Design review of a nanobody against nucleoid-associated protein JN11_02928

Target, the Bacteroidota protein JN11_02928 or one domain of it: MFDKLMEAQQKAGEVKNRLDAITVTGTAEGGKITVTANGNKVVQSVTIEDAFFKDADKEELEELLAIAINKAMEQADNVSQSEMAAMTKEMFGGMGGLF

Starting nanobody (VHH), 121 residues: QVQLQESGGGLVQAGGSLRLSCAASGRLNLHNRYGWYRQAPGKERELVATIRSSGNANYADSVRGRFTIARDNAKNTVYLQMNSLNPEDTAVYYCNARILTLQTGKEEDYWGQGTQVTVSS

Structure prediction before any mutation:
């Protein structure tokens, strides 16, 4: 089991590197607010449509930003789960025959 | 699950005033935002004014200084006082209630059926 622990640590590092390269998106206000992040939940950009920004109420903008960010974080969790599941399947030999 | 009913529209001469009301019922929370929007024939619906539960109001440039939005939280009612009306204010006016839920990321917009405002010269 020690060999599987070492392999798991190495594969986890590889998954982290892959997640760094994956971009996920969260939106609010019908796409007028867009947040991009990577699979490790590092925010890469925040974009607000100029016309919406000009007329936006500050408090509403803050709430919509939080919504867009949280949606991006949920997408990052989804891709992280998919990558971890794929790693587990690869390590254990496609264990549809899990013991 | 929110119902909105506008009232107070009608025909008015330029320079006159109207007060629109919107009664809200159904599933509201304390953090909802009300808004008034309008749509003239052949134009896109545009924002007129918003008001948050805090009482903070925002106005489109075209109505600032002439229109006042207010809310009565006890009655779940939002108002638009429209003064110094001109023919360019002629439109169907729609009440909007917006509910944002941070925990779920839900963005809910509810609309009334609209009330006609016509400003004659």
């Amino acid at each position: 089991m020690f060999d599987k622990l070492m392999e798991a640590q190495q594969k986890a590092g590889e998954v982290k590197n892959r997640l760094d390269a994956i971009t996920v998106t969260g939106t609010a206000e019908g796409g007028k607010i867009t947040v991009t992040a990577n699979g490790n939940k590092v925010v890469q950009s925040v974009t607000i449509e100029d016309a919406f920004f000009k007329d936006a109420d500050k408090e509403e903008l803050e709430e919509l930003l939080a919504i867009a960010i949280n949606k991006a974080m949920e997408q990052a969790d989804n891709v992280s789960q998919s990558e971890m599941a794929a790693m587990t399947k690869e390590m254990f030999g496609g264990m549809g025959g899990l013991f | 699950q929110v119902q909105l009913q506008e009232s107070g529209g009608g025909l008015v001469q330029a320079g006159g005033s109207l007060r629109l009301s919107c009664a809200a019922s159904g599933r509201l929370n304390l953090h909802n935002r009300y808004g008034w929007y309008r749509q003239a024939p052949g134009k896109e619906r545009e924002l007129v004014a918003t008001i948050r539960s805090s009482g903070n109001a925002n106005y489109a440039d075209s109505v600032r200084g002439r229109f006042t939005i207010a809310r009565d939280n006890a009655k779940n009612t939002v108002y638009l006082q429209m003064n110094s009306l001109n023919p360019e204010d002629t439109a169907v006016y729609y009440c909007n209630a917006r509910i944002l839920t941070l925990q779920t990321g839900k963005e809910e917009d509810y609309w009334g059926q609209g009330t006609q405002v016509t400003v004659s010269s």

The site is mostly helical and strongly acidic. Target D57, E59, E60 and E63, with E29 from a loop, form a negative patch beside the hydrophobic L64 and I67. The starting binder meets the acids with R33 in CDR1, R52 in CDR2 and R98 in CDR3, and covers the hydrophobic pair with L100 and L102.

All structures here, and all gains, losses and ties in binding, are computational estimates rather than measurements. Numbering is sequential along each chain and follows no antibody scheme. Substitutions are always in the binder, and each trial is built on and compared with the template, the best design so far.

1. N56R in CDR2 comes with K106T and E107V in CDR3. N56 and K106 only graze the target. E107 rests on target A28, hydrogen-bonds to the backbone of E29 despite their like charges, and forms a salt bridge with K71. The combination probably leaves the binder holding far less tightly, and the starting design remains the template. No reliable complex emerges, so contacts cannot explain the loss.

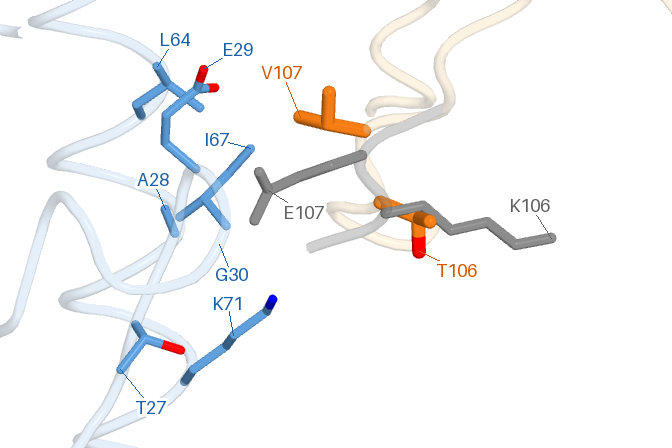
E107V and K106T overlaid on the template's pose near target A28, E29, I67 and K71, with old side chains gray, new ones orange and target residues blue. Each close-up shows one of several predicted models, with close polar atoms joined by dashes; the text goes by what most predictions agree on, which may be fewer bonds.

2. R98K, L100F and E107L all fall in CDR3. R98 pairs with target E29 and E60, L100 lies against target L64 and I67, and E107 contacts target A28, E29 and K71. The set is predicted to hurt binding severely and is dropped. The variant has no dependable placement. Lysine may be less able than arginine to span two acids, or phenylalanine may be too bulky, but neither effect is isolated.

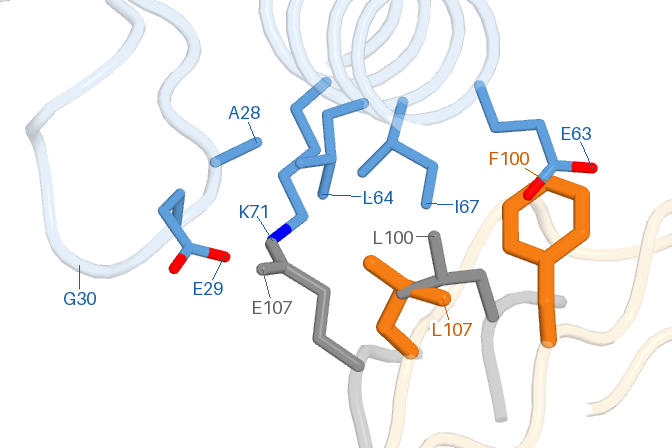
E107L and L100F overlaid on the template's pose near target E29, L64, I67 and K71.

3. N56R is combined with L100I and G105N in CDR3. N56 brushes target E59, L100 covers target L64 and I67, and G105 skims target I67 and K71. Predicted engagement intensifies, and this variant becomes the template. R56 hydrogen-bonds to the backbone of target D55 and A56, I100 stays against target L64, and N105 hydrogen-bonds to target N70. New polar contacts at both ends of the site may outweigh the salt bridges that binder R52 loses to target D57 and E59, though the credit belongs to the set.

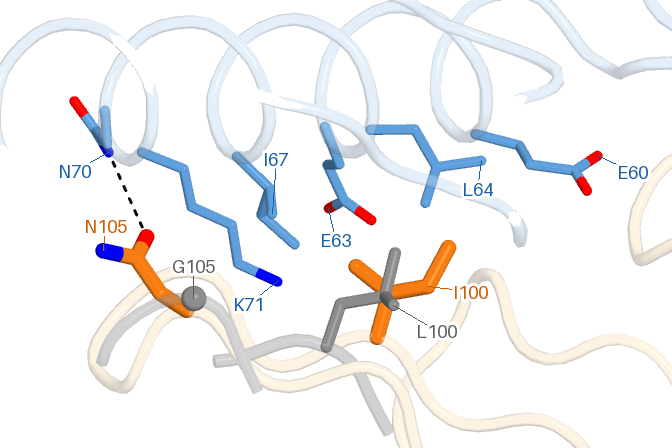
L100I and G105N with target E60, E63, L64, I67, N70 and K71.

4. N58K in CDR2 joins T101D and T104E in CDR3. N58 hydrogen-bonds to target D55, while neither threonine has a lasting contact. All told, the variant is expected to bind about as strongly, so the template stays. K58 forms a salt bridge with target D55, D101 grazes target I67, and E104 stays free. Binder N105 loses its hydrogen bond to target N70, which may offset the new charge pair.

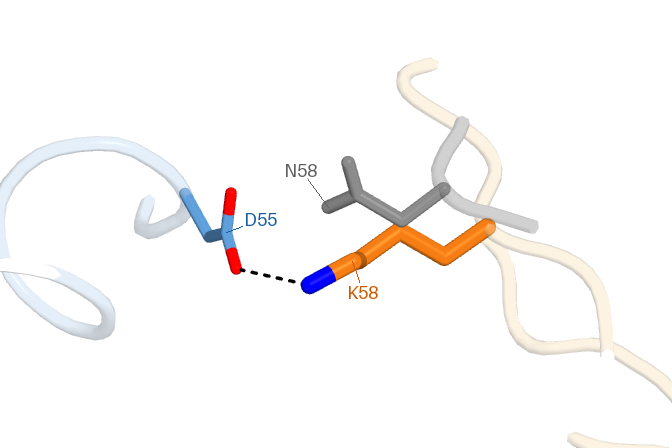
N58K with target D55.

5. S53L and S54A replace two CDR2 serines that hydrogen-bond to target D57, with backbone as well as side-chain atoms involved. Modelled with the target, the variant seems a weaker binder and is set aside. Neither new residue keeps a steady contact, and binder H31 and R52 lose packing against target E59 and E60, respectively. Small hydroxyl side chains suit a carboxylate, so removing both plausibly loosens this loop.

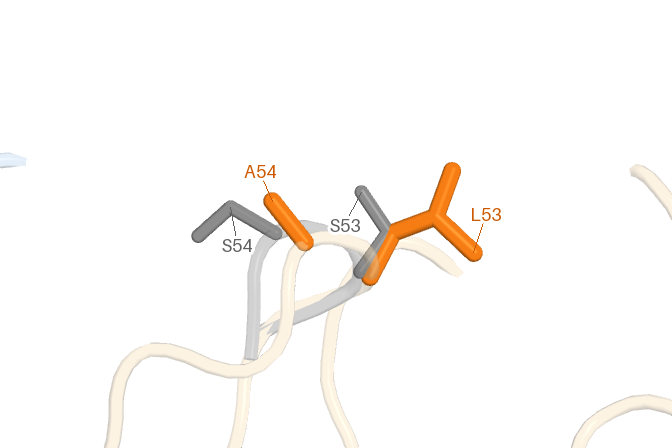
S53L and S54A, with the previous binder overlaid on the new pose.

6. H31F, N58K and E107V alter one position in each CDR. H31 leans on target E59, N58 hydrogen-bonds to target D55, and E107 touches target A28 and L64 while sitting close to E29. The variant is predicted to be a better binder than the template and replaces it. The pose shifts: F31 has no stable contact, K58 lies against target D55 and D57, and V107 brushes target L64 and I67. Binder R52 regains its salt bridge to target D57. Removing an acid and adding a base probably suits this negative surface, although E107V in trial 1 and N58K in trial 4 bring no gain with other partners.

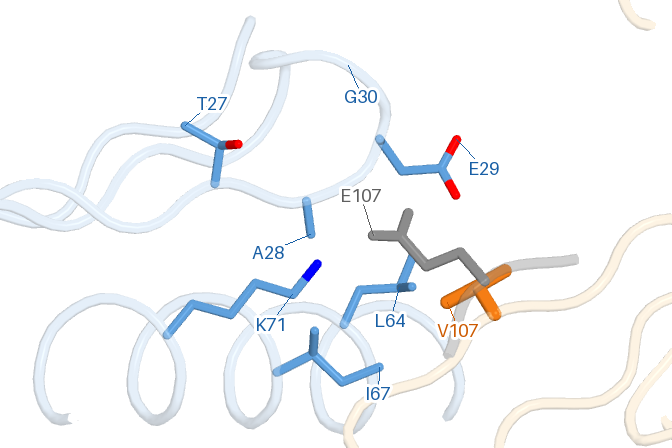
E107V with target A28, E29, L64, I67 and K71.

7. N32E in CDR1 accompanies R56G and V107M. N32 lightly touches target E63, R56 now forms salt bridges with target D57 and E59, and V107 skims target L64 and I67. These substitutions probably leave the binder bound far less tightly and are not kept. No trustworthy pose is found. Placing an acid beside target E63 while removing a positive charge is a plausible cause.

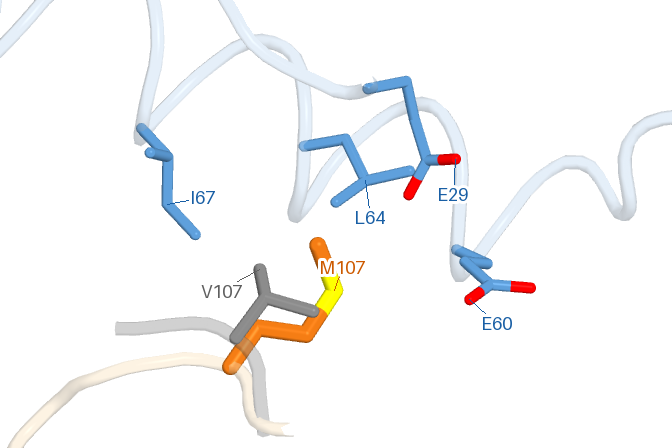
V107M overlaid on the template's pose near target E29, E60, L64 and I67.

8. N32H is paired with R52Y. N32 grazes target E63, while R52 forms salt bridges with target D57, E59 and E63 and rests against E60. In the computed comparison the pair hurts binding, and the template stands. H32 hydrogen-bonds to target E63, and Y52 lies against target D57 and E60, hydrogen-bonding to the latter. These bonds seem a poor exchange for an arginine that balances several acids at once.

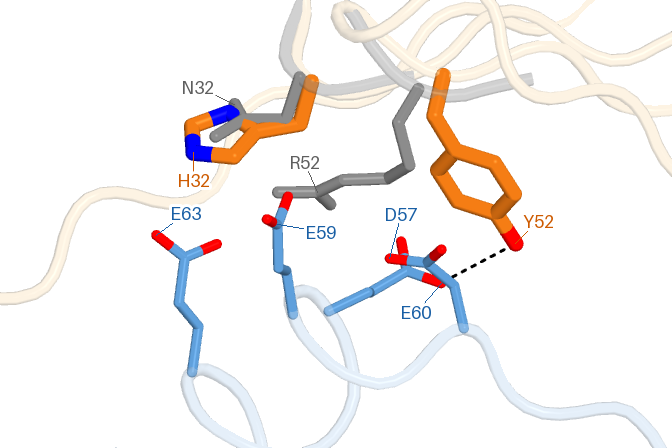
R52Y and N32H with target D57, E59, E60 and E63.

9. R33Y, R56F and K58S replace basic residues in CDR1 and CDR2. R33 pairs with target E60, R56 pairs with target D57 and E59, and K58 touches target D55 and D57. Predicted engagement remains about steady, and the template is unchanged. Y33 spreads across target E59, E60 and E63, hydrogen-bonding to E63 and the E60 backbone. S58 hydrogen-bonds to target D57, which F56 hardly reaches. Together with new packing by binder L47 and T50, these contacts may make up for the lost salt bridges.

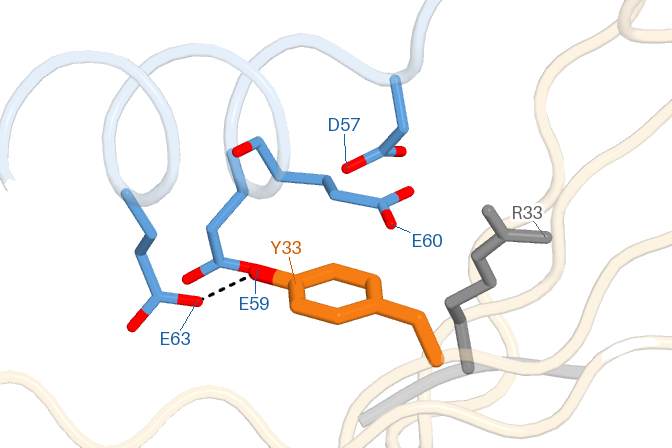
R33Y with target D57, E59, E60 and E63.

10. R56M, R98L and I100V come next. R56 pairs with target D57 and E59, R98 pairs with target E29 and E60, and I100 now sits against target E60 and E63. Overall, the variant is expected to bind far more weakly and is discarded. It cannot be placed with confidence. As in trial 2, losing R98 is a reasonable suspect, but the accompanying substitutions may contribute.

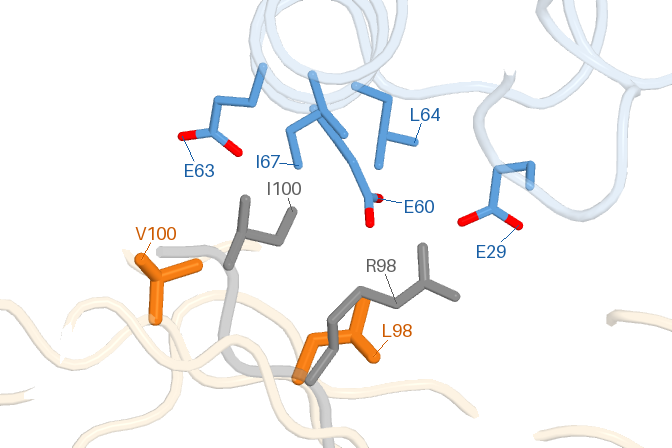
I100V and R98L overlaid on the template's pose near target E29, E60, E63, L64 and I67.

11. R56W, I100F and N105S span the site. R56 pairs with target D57 and E59, I100 contacts target E60 and E63, and N105 hydrogen-bonds to target N70. As modelled, the variant appears a far weaker binder, and the template is retained. There is no reliable pose to inspect. Two large rings may crowd the interface, a reading consistent with phenylalanine at position 100 in trial 2.

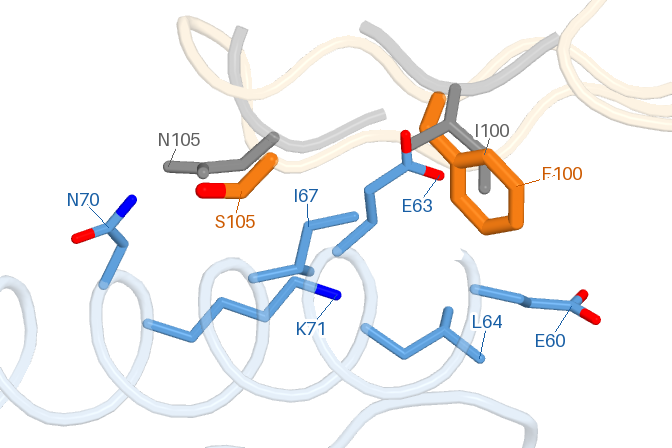
I100F and N105S with target E60, E63, L64, I67, N70 and K71.

12. Y34V in CDR1 and A57I in CDR2 change residues that have no sustained contact with the target. The variant is predicted to bind better than the template and takes its place. Neither new side chain engages the target, but their neighbours adjust: binder R52 adds a salt bridge to target E60, binder S54 hydrogen-bonds to target E59, and binder R56 settles against target D57. The effect is presumably indirect, perhaps through loop shape, and cannot be assigned to either substitution alone.

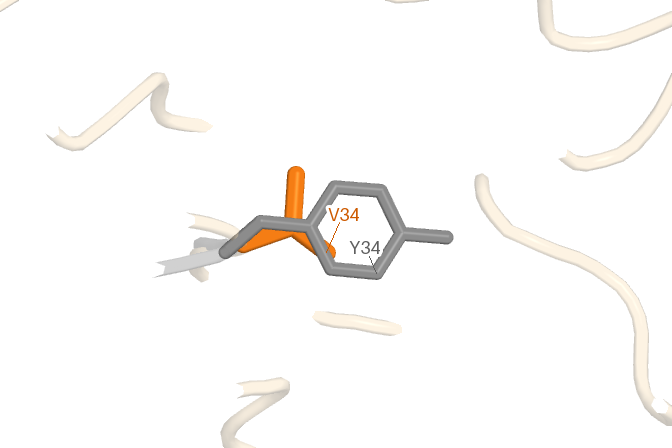
Close-up of Y34V in the binder.

13. R56H, R98N and N105V are made together. R56 contacts target D57 and E59, R98 pairs with target E29 and E60, and N105 hydrogen-bonds to target N70 and E74. The set probably leaves binding far weaker and is not carried forward. H56 only brushes target D57, N98 has no steady partner, and V105 lies against target I67, N70 and K71. Added hydrophobic contact from binder I100 and V107 apparently cannot replace the lost salt bridges and hydrogen bonds.

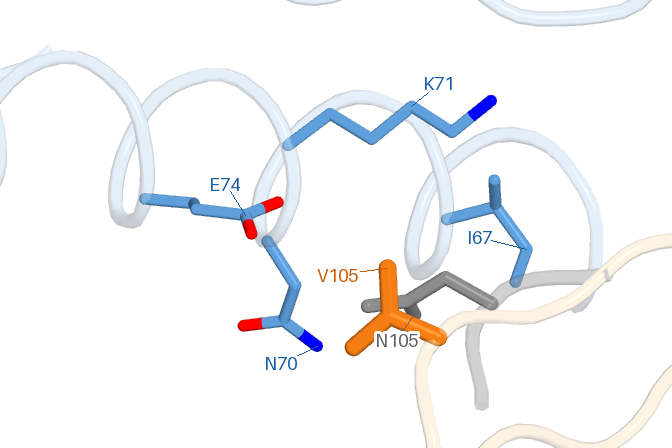
N105V with target I67, N70, K71 and E74.

14. R33Y returns with R52I and K58P. R33 pairs with target E60, R52 pairs with target D57, E59, E60 and E63, and K58 touches target D55, A56 and the K54 backbone. The combination is computed to hurt binding greatly, so the template stays. Y33 again hydrogen-bonds to target E60 and E63, and P58 rests on target D57, but I52 scarcely reaches the acids. Since trial 9 tolerates R33Y, the likelier causes are the loss of R52, a proline constraining CDR2, or both.

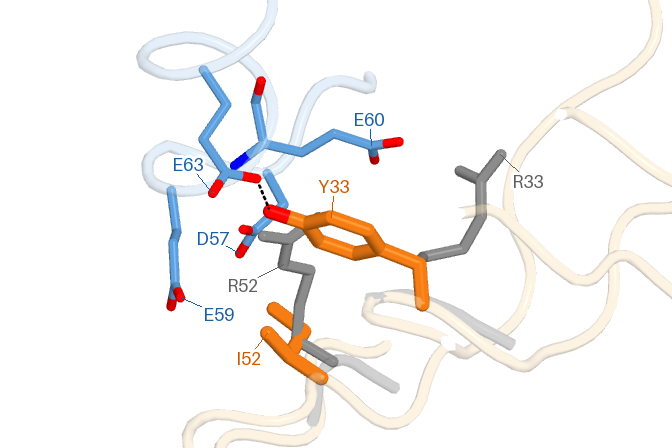
R52I and R33Y with target D57, E59, E60 and E63.

15. R56G is combined with N105L and K106T. R56 pairs with target D57 and lies against E59, N105 hydrogen-bonds to target N70 and E74, and K106 grazes target I67. Engagement is expected to remain about steady, and the template is kept. G56 makes no lasting contact, T106 stays peripheral, and L105 covers target I67, N70 and K71. Leucine packing may compensate for the lost polar contacts, and R56 appears dispensable in this setting.

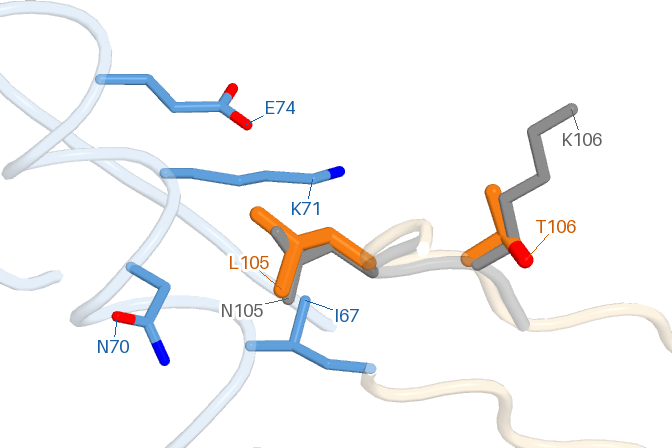
N105L and K106T with target I67, N70, K71 and E74.

16. T101D and T104E, seen with N58K in trial 4, are now the only substitutions. Neither threonine has a steady target contact. On balance, the variant is predicted to bind no differently, and the template stands. Both new acids also stay clear of the target, which probably explains why extra negative charge is tolerated here.

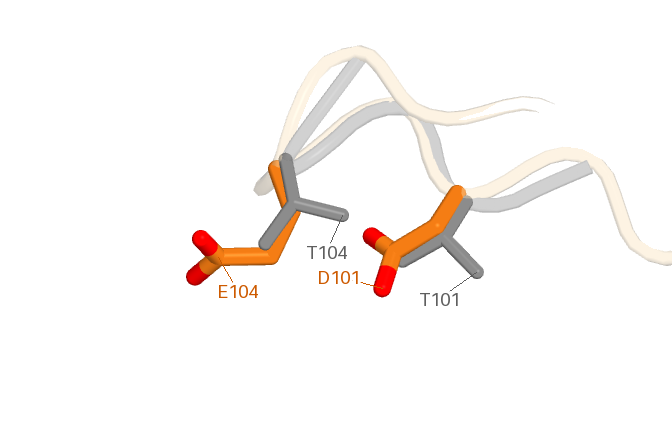
Close-up of T101D and T104E in the binder.

17. R33K and R56S come with Q103R in CDR3. R33 pairs with target E60, R56 contacts target D57 and E59, and Q103 has no stable partner. The modelled variant seems a weaker binder and is not adopted. K33 preserves the salt bridge to target E60, while S56 and R103 make no lasting contact. Binder R52 loses its salt bridge to target E60, and binder I100 its packing there. Given that trial 15 tolerates losing R56, this disturbance may matter more, though no substitution is isolated.

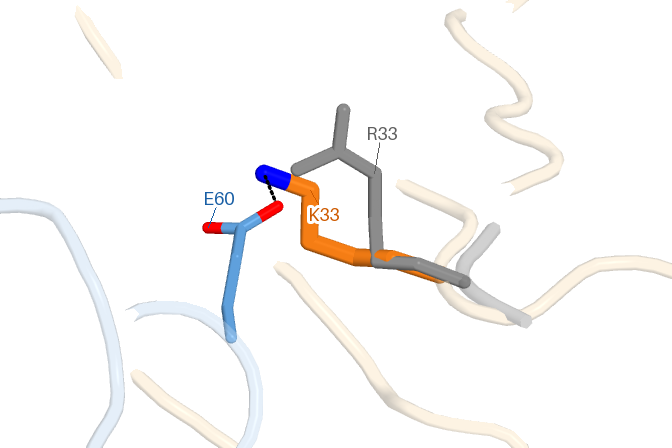
R33K with target E60.

The best design overall is the one from trial 12, predicted to bind far better than the start and with a confidently modelled interface. It carries N56R, L100I and G105N from trial 3, H31F, N58K and E107V from trial 6, and Y34V and A57I from trial 12.

Final sequence: QVQLQESGGGLVQAGGSLRLSCAASGRLNLFNRVGWYRQAPGKERELVATIRSSGRIKYADSVRGRFTIARDNAKNTVYLQMNSLNPEDTAVYYCNARIITLQTNKVEDYWGQGTQVTVSS

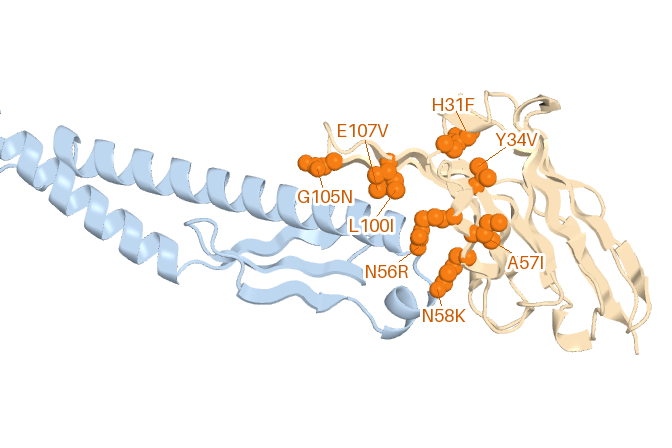
The whole final complex, with the target pale blue, the binder pale orange and side chains that differ from the start as orange spheres.

For this target, the predictions favor a positively charged centre, with arginine at binder position 52 facing target D57, E59, E60 and E63, and at 98 facing target E29 and E60. Every variant replacing either arginine fares worse, even with lysine at 98, although each carries other substitutions too. Binder R33, R56 and K58 add support but look more replaceable, since tyrosine, phenylalanine and serine together roughly match them.

Along the target helix, the predictions favor aliphatic side chains, with binder I100 against target E60 and E63 and binder L102 against target E63 and I67. Binder position 105 suits an asparagine that hydrogen-bonds to target N70 and E74, with leucine also tolerated. Small polar residues are favored at binder 53 and 54, and valine at 34 with isoleucine at 57 seems to help from outside the interface. The predictions disfavor combinations that put phenylalanine at binder position 100, remove both serines at 53 and 54, or add an acid beside the target's acidic patch, while acids at the noncontacting binder positions 101 and 104 appear neutral.